Nanobody variants against the YueH-like protein of Salinicoccus

Target sequence: MQQTKIDIGGATAPAYIYDNDKETYIISIPYINFSLELSQALPREDAEDEIIAHLFHMMDEDECAEIAGTLMDAADKQ

Starting nanobody, the initial baseline for all edits (both chains numbered sequentially): QVQLVESGGGLVQAGGSLRLSCAASGSISRLRLMGWYRQAPGKQRELVATITRTDFTVYADSVKGRFTISRDNAKNTVYLQMNSLKPEDTAVYYCRHREYKRGGYEIYWGQGTQVTVSS

A model of the two together, with the target as the first chain:
Amino acid sequence: MQQTKIDIGGATAPAYIYDNDKETYIISIPYINFSLELSQALPREDAEDEIIAHLFHMMDEDECAEIAGTLMDAADKQ
Amino acid sequence: QVQLVESGGGLVQAGGSLRLSCAASGSISRLRLMGWYRQAPGKQRELVATITRTDFTVYADSVKGRFTISRDNAKNTVYLQMNSLKPEDTAVYYCRHREYKRGGYEIYWGQGTQVTVSS
């Protein structure tokens, strides 16, 4: 399990990326009650877009894109 | 360069339906994250619906259950089916595409299409 830090509205929050049996990633951002499961078969661009789309109702698109990139950087390190 | 052309707007009575189309033209088949936004007079532009290349969709609460976003990858076109239209849906509807490039991303807007819902 990888842990990283993301910026939400000017505050730093922890995020967790769990490798589920090499098939999916489970992403958790407890501070905002966010959880998402993504296929590891997704190309990185598609995984980022899916994260962005799930975050759209909570925050600015630029924030969504930055968070998605940070999460996928952490996922790729596993 | 990618160009976005909206069509399908018009005048419709409340309870009616319209289908908007957004065609991408140019040298790109990278319709990654496409969306529809709208702006009513005196209001800020707001998200209506968005769709990913994997067909995951997100809707504003105000349109959920009435609007459906879809895409046709062969035509590089995104659709917004609008049912059970209300006067509150009156706005200019904009198609938007975001394209990641090295070192950032760019946002491309269409010219907009007017939707007017009469009571």
């Amino acid at each position: 399990m990888q842990q990283t830090k993301i910026d939400i509205g000017g505050a730093t929050a922890p995020a967790y990326i769990y490798d589920n049996d090499k098939e999916t990633y489970i992403i958790s951002i407890p501070y905002i009650n966010f959880s998402l499961e993504l296929s590891q078969a997704l190309p990185r661009e598609d995984a980022e877009d899916e994260i962005i789309a799930h975050l759209f109702h909570m925050m600015d698109e630029d924030e969504c894109a930055e968070i998605a990139g940070t999460l996928m950087d952490a996922a790729d390190k596993q | 360069q990618v160009q976005l052309v909206e069509s399908g707007g018009g005048l419709v009575q409340a309870g009616g339906s319209l289908r908007l189309s957004c065609a991408a033209s140019g040298s790109i088949s990278r319709l990654r994250l496409m969306g529809w936004y709208r702006q009513a007079p005196g209001k800020q532009r707001e998200l209506v619906a968005t769709i990913t290349r994997t067909d995951f969709t997100v809707y504003a609460d105000s349109v959920k259950g009435r609007f459906t976003i879809s895409r046709d990858n062969a035509k590089n076109t995104v659709y917004l089916q609008m049912n059970s239209l209300k006067p509150e849906d009156t706005a200019v509807y904009y198609c938007r595409h975001r394209e990641y490039k090295r070192g950032g991303y760019e946002i491309y807007w269409g010219q907009g299409t007017q939707v007017t819902v009469s009571s």

All structures and binding outcomes here are computed predictions, untested by experiment.

1. Given Arg32 to Thr in CDR1, with Thr52 to Pro and Arg53 to Leu in CDR2, the variant is expected to bind far more weakly than the baseline. The arginines form salt bridges to the target's Glu45, Asp46 and Asp49, and Thr52 rests against Asp49. No reliable pose emerges, plausibly because neutral replacements cannot pair with this acidic patch.

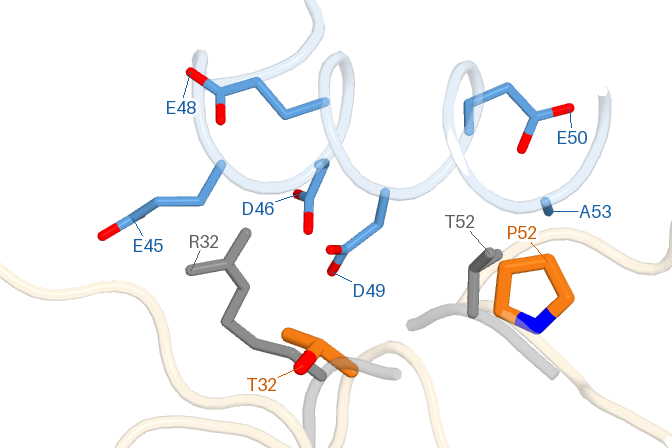
Arg32 to Thr and Thr52 to Pro near target Glu45, Asp46 and Asp49, with old side chains gray, new ones orange and target residues blue. Dashes in these pictures mark polar contacts in a single prediction; only those that persist from model to model count as bonds in the text.

2. With Arg98 to Lys and Tyr105 to Ser in CDR3, predicted binding is essentially unchanged, and the baseline stays. Lys98 trades arginine's salt bridges with target Asp49 and Glu61 for one with Asp62. Ser105 loses tyrosine's hydrogen bond to Asp62 and packing on target Ala65. New contacts from binder Thr54 and Tyr100 may compensate.

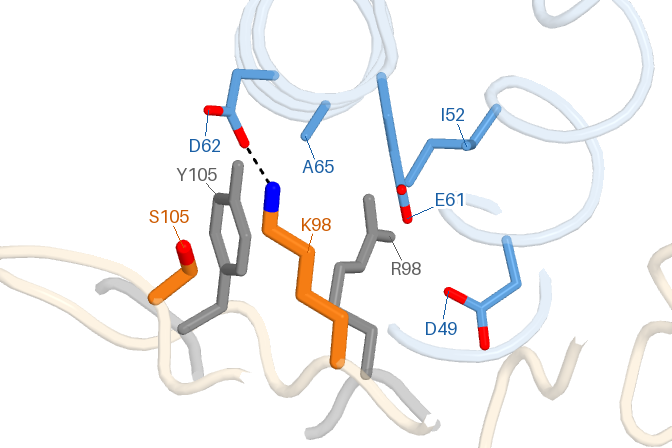
Arg98 to Lys and Tyr105 to Ser beside target Asp49, Glu61, Asp62 and Ala65.

3. After Arg32 to Asn and Arg98 to Phe, predicted affinity is lower. Both arginines pair with the target's Asp49, and they also reach its Glu45 and Glu61, respectively. The variant has no dependable placement; lost charge is a likely cause, though the edits cannot be separated.

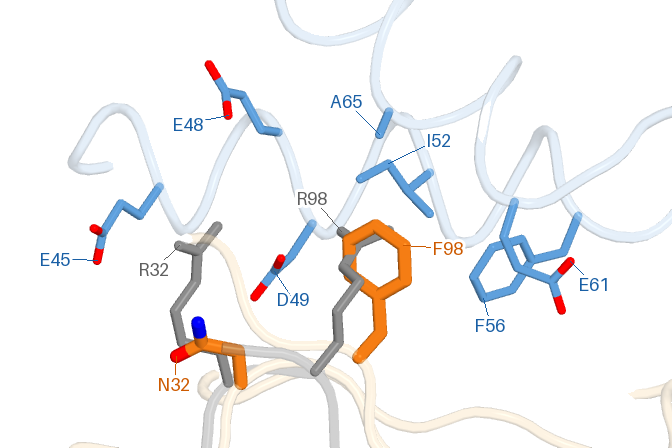
Arg98 to Phe and Arg32 to Asn near target Glu45, Asp49 and Glu61.

4. Leu33 to Ile (CDR1), Val58 to Ala (CDR2) and Tyr100 to Thr (CDR3) together weaken predicted affinity. Leu33 lies against target Ile52 and Val58 against target Ala53, while Tyr100 only grazes the surface. The pose becomes uncertain, perhaps because reshaping or shortening these side chains loosens the hydrophobic fit.

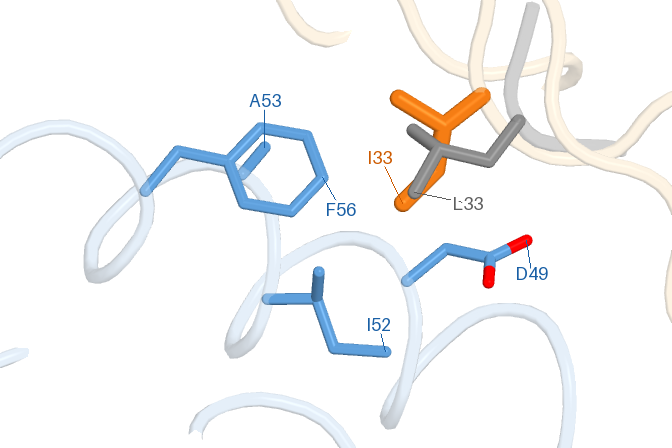
Leu33 to Ile beside target Ile52, Ala53 and Phe56.

5. Given Val58 to Leu alone, the variant is expected to fall short of the baseline in binding. Valine sits against Ala53 on a target helix, whereas leucine yields no convincing complex. Both are hydrophobic, which suggests that size or shape matters here.

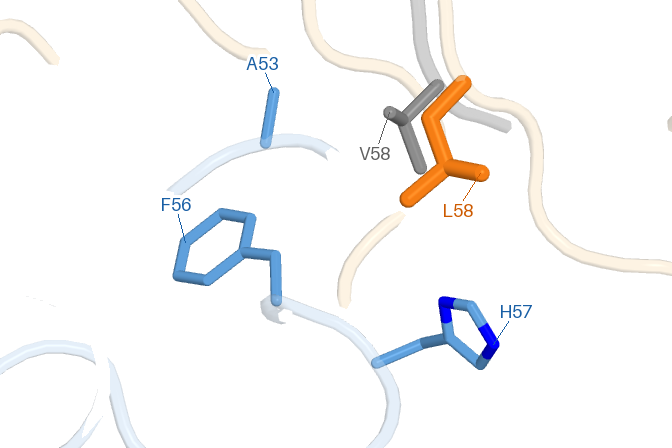
Val58 to Leu near target Ala53, Phe56 and His57.

6. With Val58 to Ile, plus Lys101 to Ala and Gly104 to Asp in CDR3, modelled binding deteriorates. Of the original residues, only Val58 holds a steady contact, with target Ala53. Extra bulk there, or a more negative loop facing an acidic target, could explain why no clear pose forms.

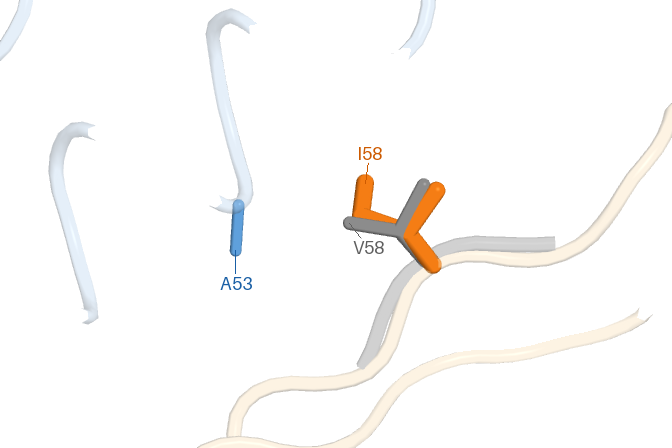
Val58 to Ile beside target Ala53.

7. After Thr50 to Ser in CDR2 and Tyr100 to Asp, computed affinity drops. Serine lacks the methyl group that may help Thr50 pack against the target's Phe56. Aspartate puts negative charge where tyrosine skims target Glu48 and Asp49. Either could account for the unresolved binding mode.

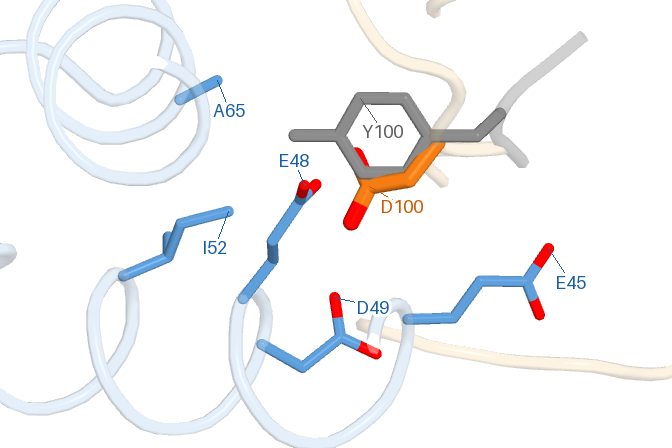
Tyr100 to Asp near target Glu48, Asp49 and Ile52.

8. Arg32 to Asn, Val58 to Leu and Arg98 to Trp sharply weaken predicted affinity, leaving no trustworthy pose. The variant removes the charges that pair with target Glu45, Asp49 and Glu61. It also carries the leucine that is unfavorable alone, so tryptophan's own effect is unknown.

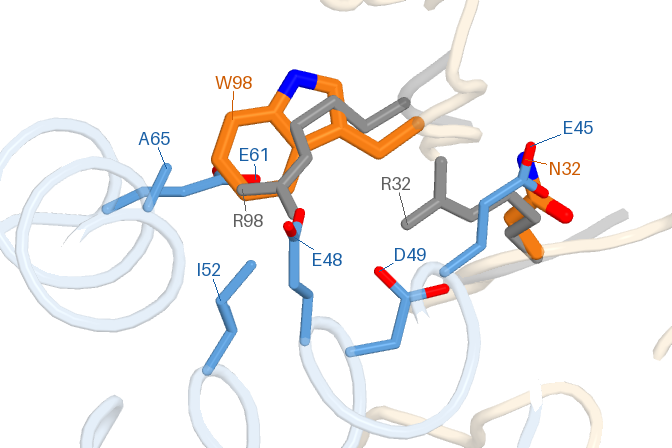
Arg98 to Trp and Arg32 to Asn, laid onto the baseline pose near target Glu45, Asp49 and Glu61.

9. Given Thr54 to Ile and Phe56 to Leu in CDR2, with Tyr100 to Val, the variant is expected to bind less well than the baseline. Thr54 touches target Asp46, and binder Phe56 covers target Glu50, Ala53 and His54. Isoleucine may suit an acidic neighbor poorly, but without a settled pose no single edit can be blamed.

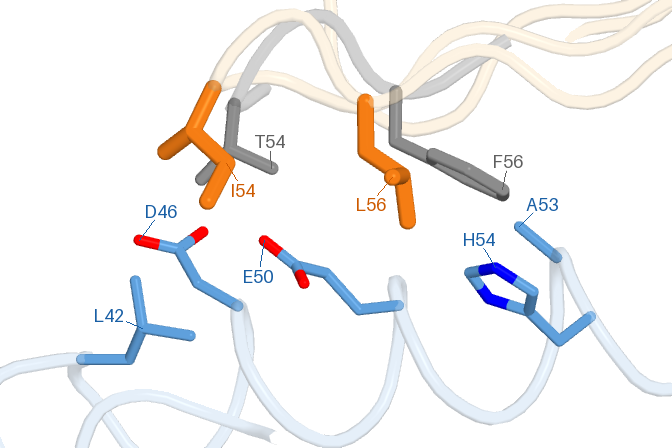
Phe56 to Leu and Thr54 to Ile near target Asp46, Glu50, Ala53 and His54.

10. With Arg96 to Tyr alone, at the base of CDR3, predicted binding declines. Arginine forms a salt bridge with the target's Glu61, which neutral tyrosine cannot reproduce. The variant finds no secure placement, suggesting that this charge pair helps anchor the nanobody.

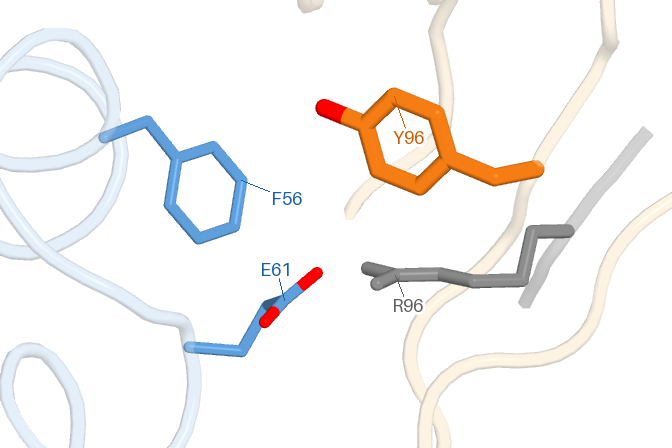
Arg96 to Tyr beside target Phe56 and Glu61.

11. After Leu31 to Ile and Arg32 to Asn in CDR1, with Thr54 to Gly, predicted affinity is much lower. Leu31 has no lasting contact, but Arg32 grips target Glu45 and Asp49, and Thr54 rests on target Asp46. Stripping charge and packing from the same patch probably explains the indeterminate pose.

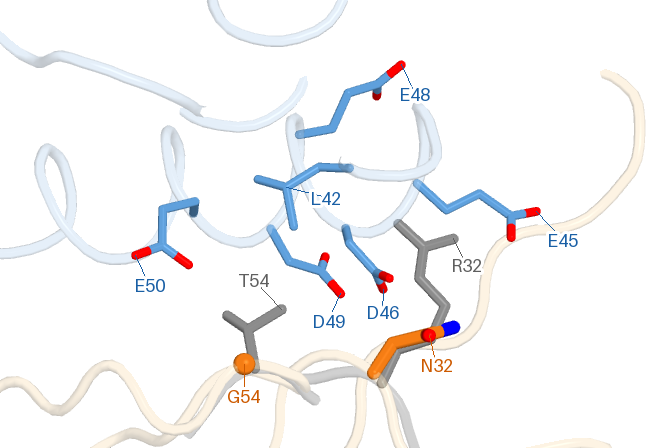
Arg32 to Asn and Thr54 to Gly near target Glu45, Asp46 and Asp49.

12. Phe56 to Leu, made alone in the binder, improves predicted affinity, and this variant becomes the baseline. Leucine keeps the packing against target Glu50, Ala53 and His54, and binder Thr54 gains a hydrogen bond to Glu50. The smaller side chain may let CDR2 settle more comfortably. The loss in variant 9 thus probably involves its other edits.

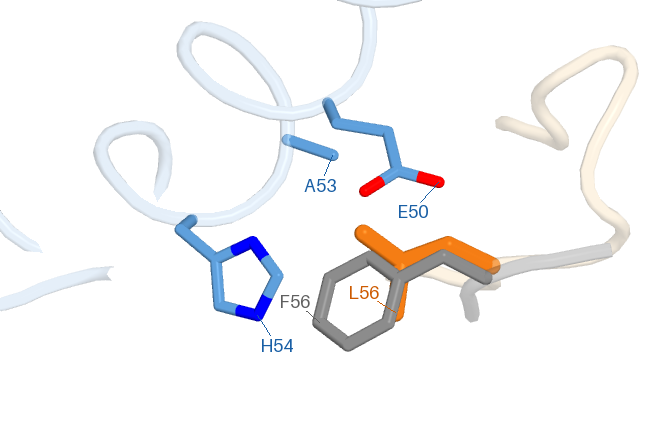
Phe56 to Leu against target Glu50, Ala53 and His54.

13. Given Arg30 to Asn in CDR1, with Tyr100 to Arg and Lys101 to Ala, the variant is expected to surpass the baseline in binding. All three edits carry forward. Arg100 forms a salt bridge with target Glu48, where tyrosine has no steady partner. Positions 30 and 101 make no persistent contact before or after. The new charge pair is a plausible contributor, but is not isolated.

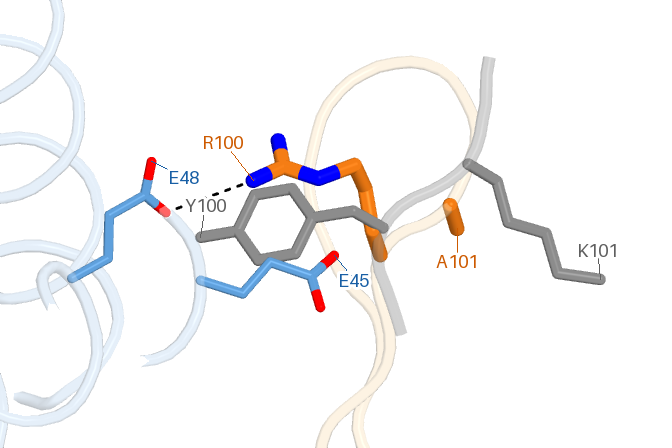
Tyr100 to Arg and Lys101 to Ala near target Glu45 and Glu48.

14. With Arg100 to Gly and Tyr105 to Asn, modelled binding improves, and both edits join the baseline. The salt bridge to target Glu48 and the packing on target Ala65 disappear, and neither new residue has a steady partner. Instead, binder Arg102 pairs with target Glu66, lies against Gly69 and hydrogen bonds to Thr70. CDR3 may be rearranging, helped by glycine's flexibility, to reach this helix.

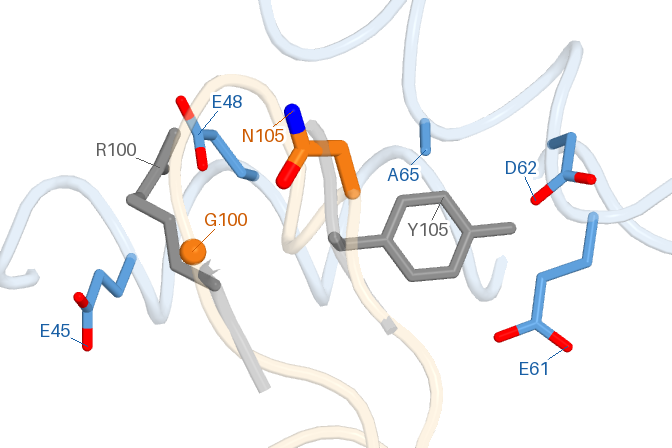
Tyr105 to Asn and Arg100 to Gly near target Glu48, Asp62 and Ala65.

15. After Thr52 to Asp, Arg53 to Ile and Arg96 to Tyr, computed affinity is far lower, with no credible pose. The arginines' salt bridges to target Glu45, Asp46 and Glu61 are no longer possible. Aspartate also replaces a threonine touching target Asp49, where like charges would probably repel.

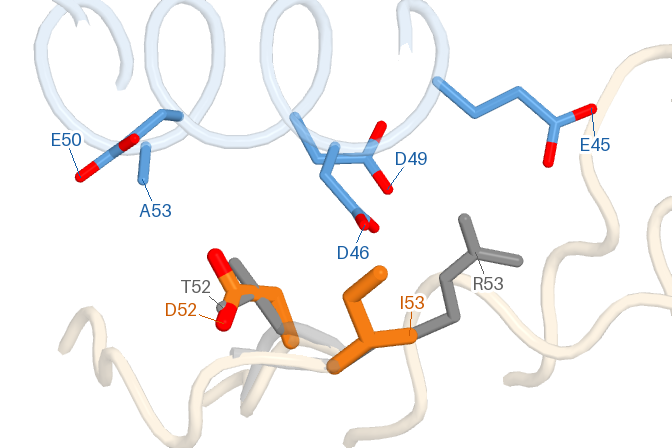
Thr52 to Asp and Arg53 to Ile, laid onto the baseline pose near target Glu45, Asp46 and Asp49.

16. Arg32 to Lys and Leu33 to Asn greatly weaken predicted affinity, and the docking becomes unreliable. In the current baseline, Arg32 bridges target Glu48 and Asp49, while Leu33 packs against Asp49 and Ile52. Lysine keeps the charge but lacks arginine's broad hydrogen-bonding group, and polar asparagine is a poor partner for isoleucine. Either may be responsible.

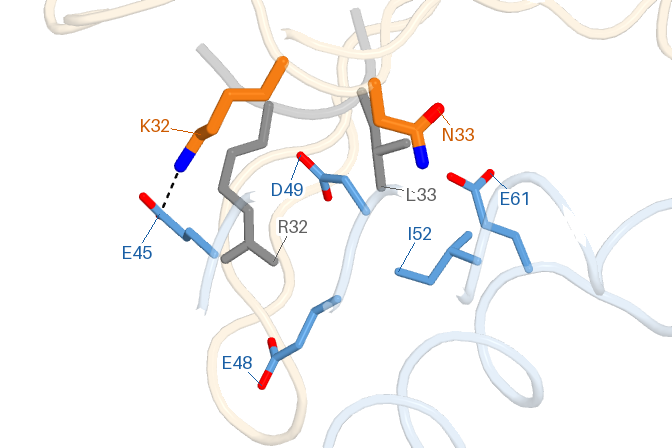
Arg32 to Lys and Leu33 to Asn near target Glu48, Asp49 and Ile52.

17. Given Arg53 to Lys, Leu56 to Arg and Gly104 to Ser, the variant is expected to trail the baseline in binding. Lys53 keeps the salt bridge to target Asp46 but loses Glu45. Ser104 has no steady contact, and binder Gly103 loses its backbone hydrogen bond to target Glu48. Arg56 retains leucine's packing and adds a salt bridge to target Glu50, yet the gains apparently do not offset the losses.

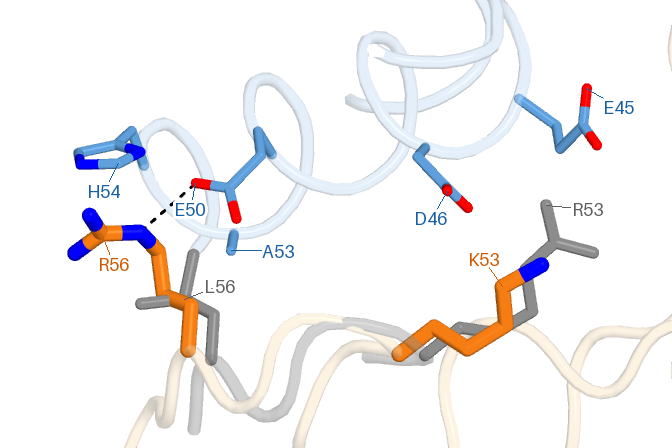
Leu56 to Arg and Arg53 to Lys near target Glu45, Asp46, Glu50 and Ala53.

The best design is variant 14, which carries Arg30 to Asn, Phe56 to Leu, Tyr100 to Gly, Lys101 to Ala and Tyr105 to Asn. It is predicted to bind far better than the start, with moderate confidence in the modelled interface.

Final sequence: QVQLVESGGGLVQAGGSLRLSCAASGSISNLRLMGWYRQAPGKQRELVATITRTDLTVYADSVKGRFTISRDNAKNTVYLQMNSLKPEDTAVYYCRHREGARGGNEIYWGQGTQVTVSS

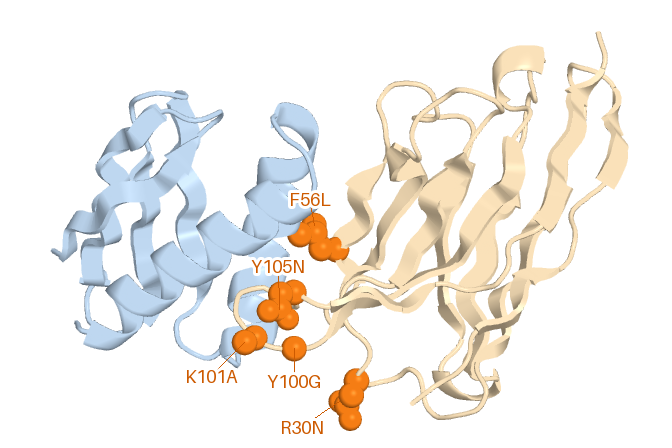
The final complex, with the target pale blue, the binder pale orange and side chains that differ from the start as orange spheres.

The predictions favor a binder that meets this acidic, helical surface with well-placed arginines. Binder Arg32 pairs with target Glu48 and Asp49, Arg53 with Glu45 and Asp46, Arg96 with Glu61, Arg98 with Glu61 and Asp62, and Arg102 with Glu66 and Asp73. Only Arg96 is tested alone, and lysine appears tolerable at 98.

Around the target's Ile52, Ala53 and Phe56, they favor modestly sized side chains: binder Leu33, Leu47, Thr50, Leu56 and Val58. Single edits support leucine over phenylalanine at 56 and valine over leucine at 58. In CDR3, glycine at 100 with asparagine at 105 does well, possibly by freeing Arg102.

The predictions disfavor variants that neutralize the interface arginines, add acidic residues facing the target, or disturb the hydrophobic fit at binder positions 33 and 58. An added salt bridge does not by itself ensure better predicted binding.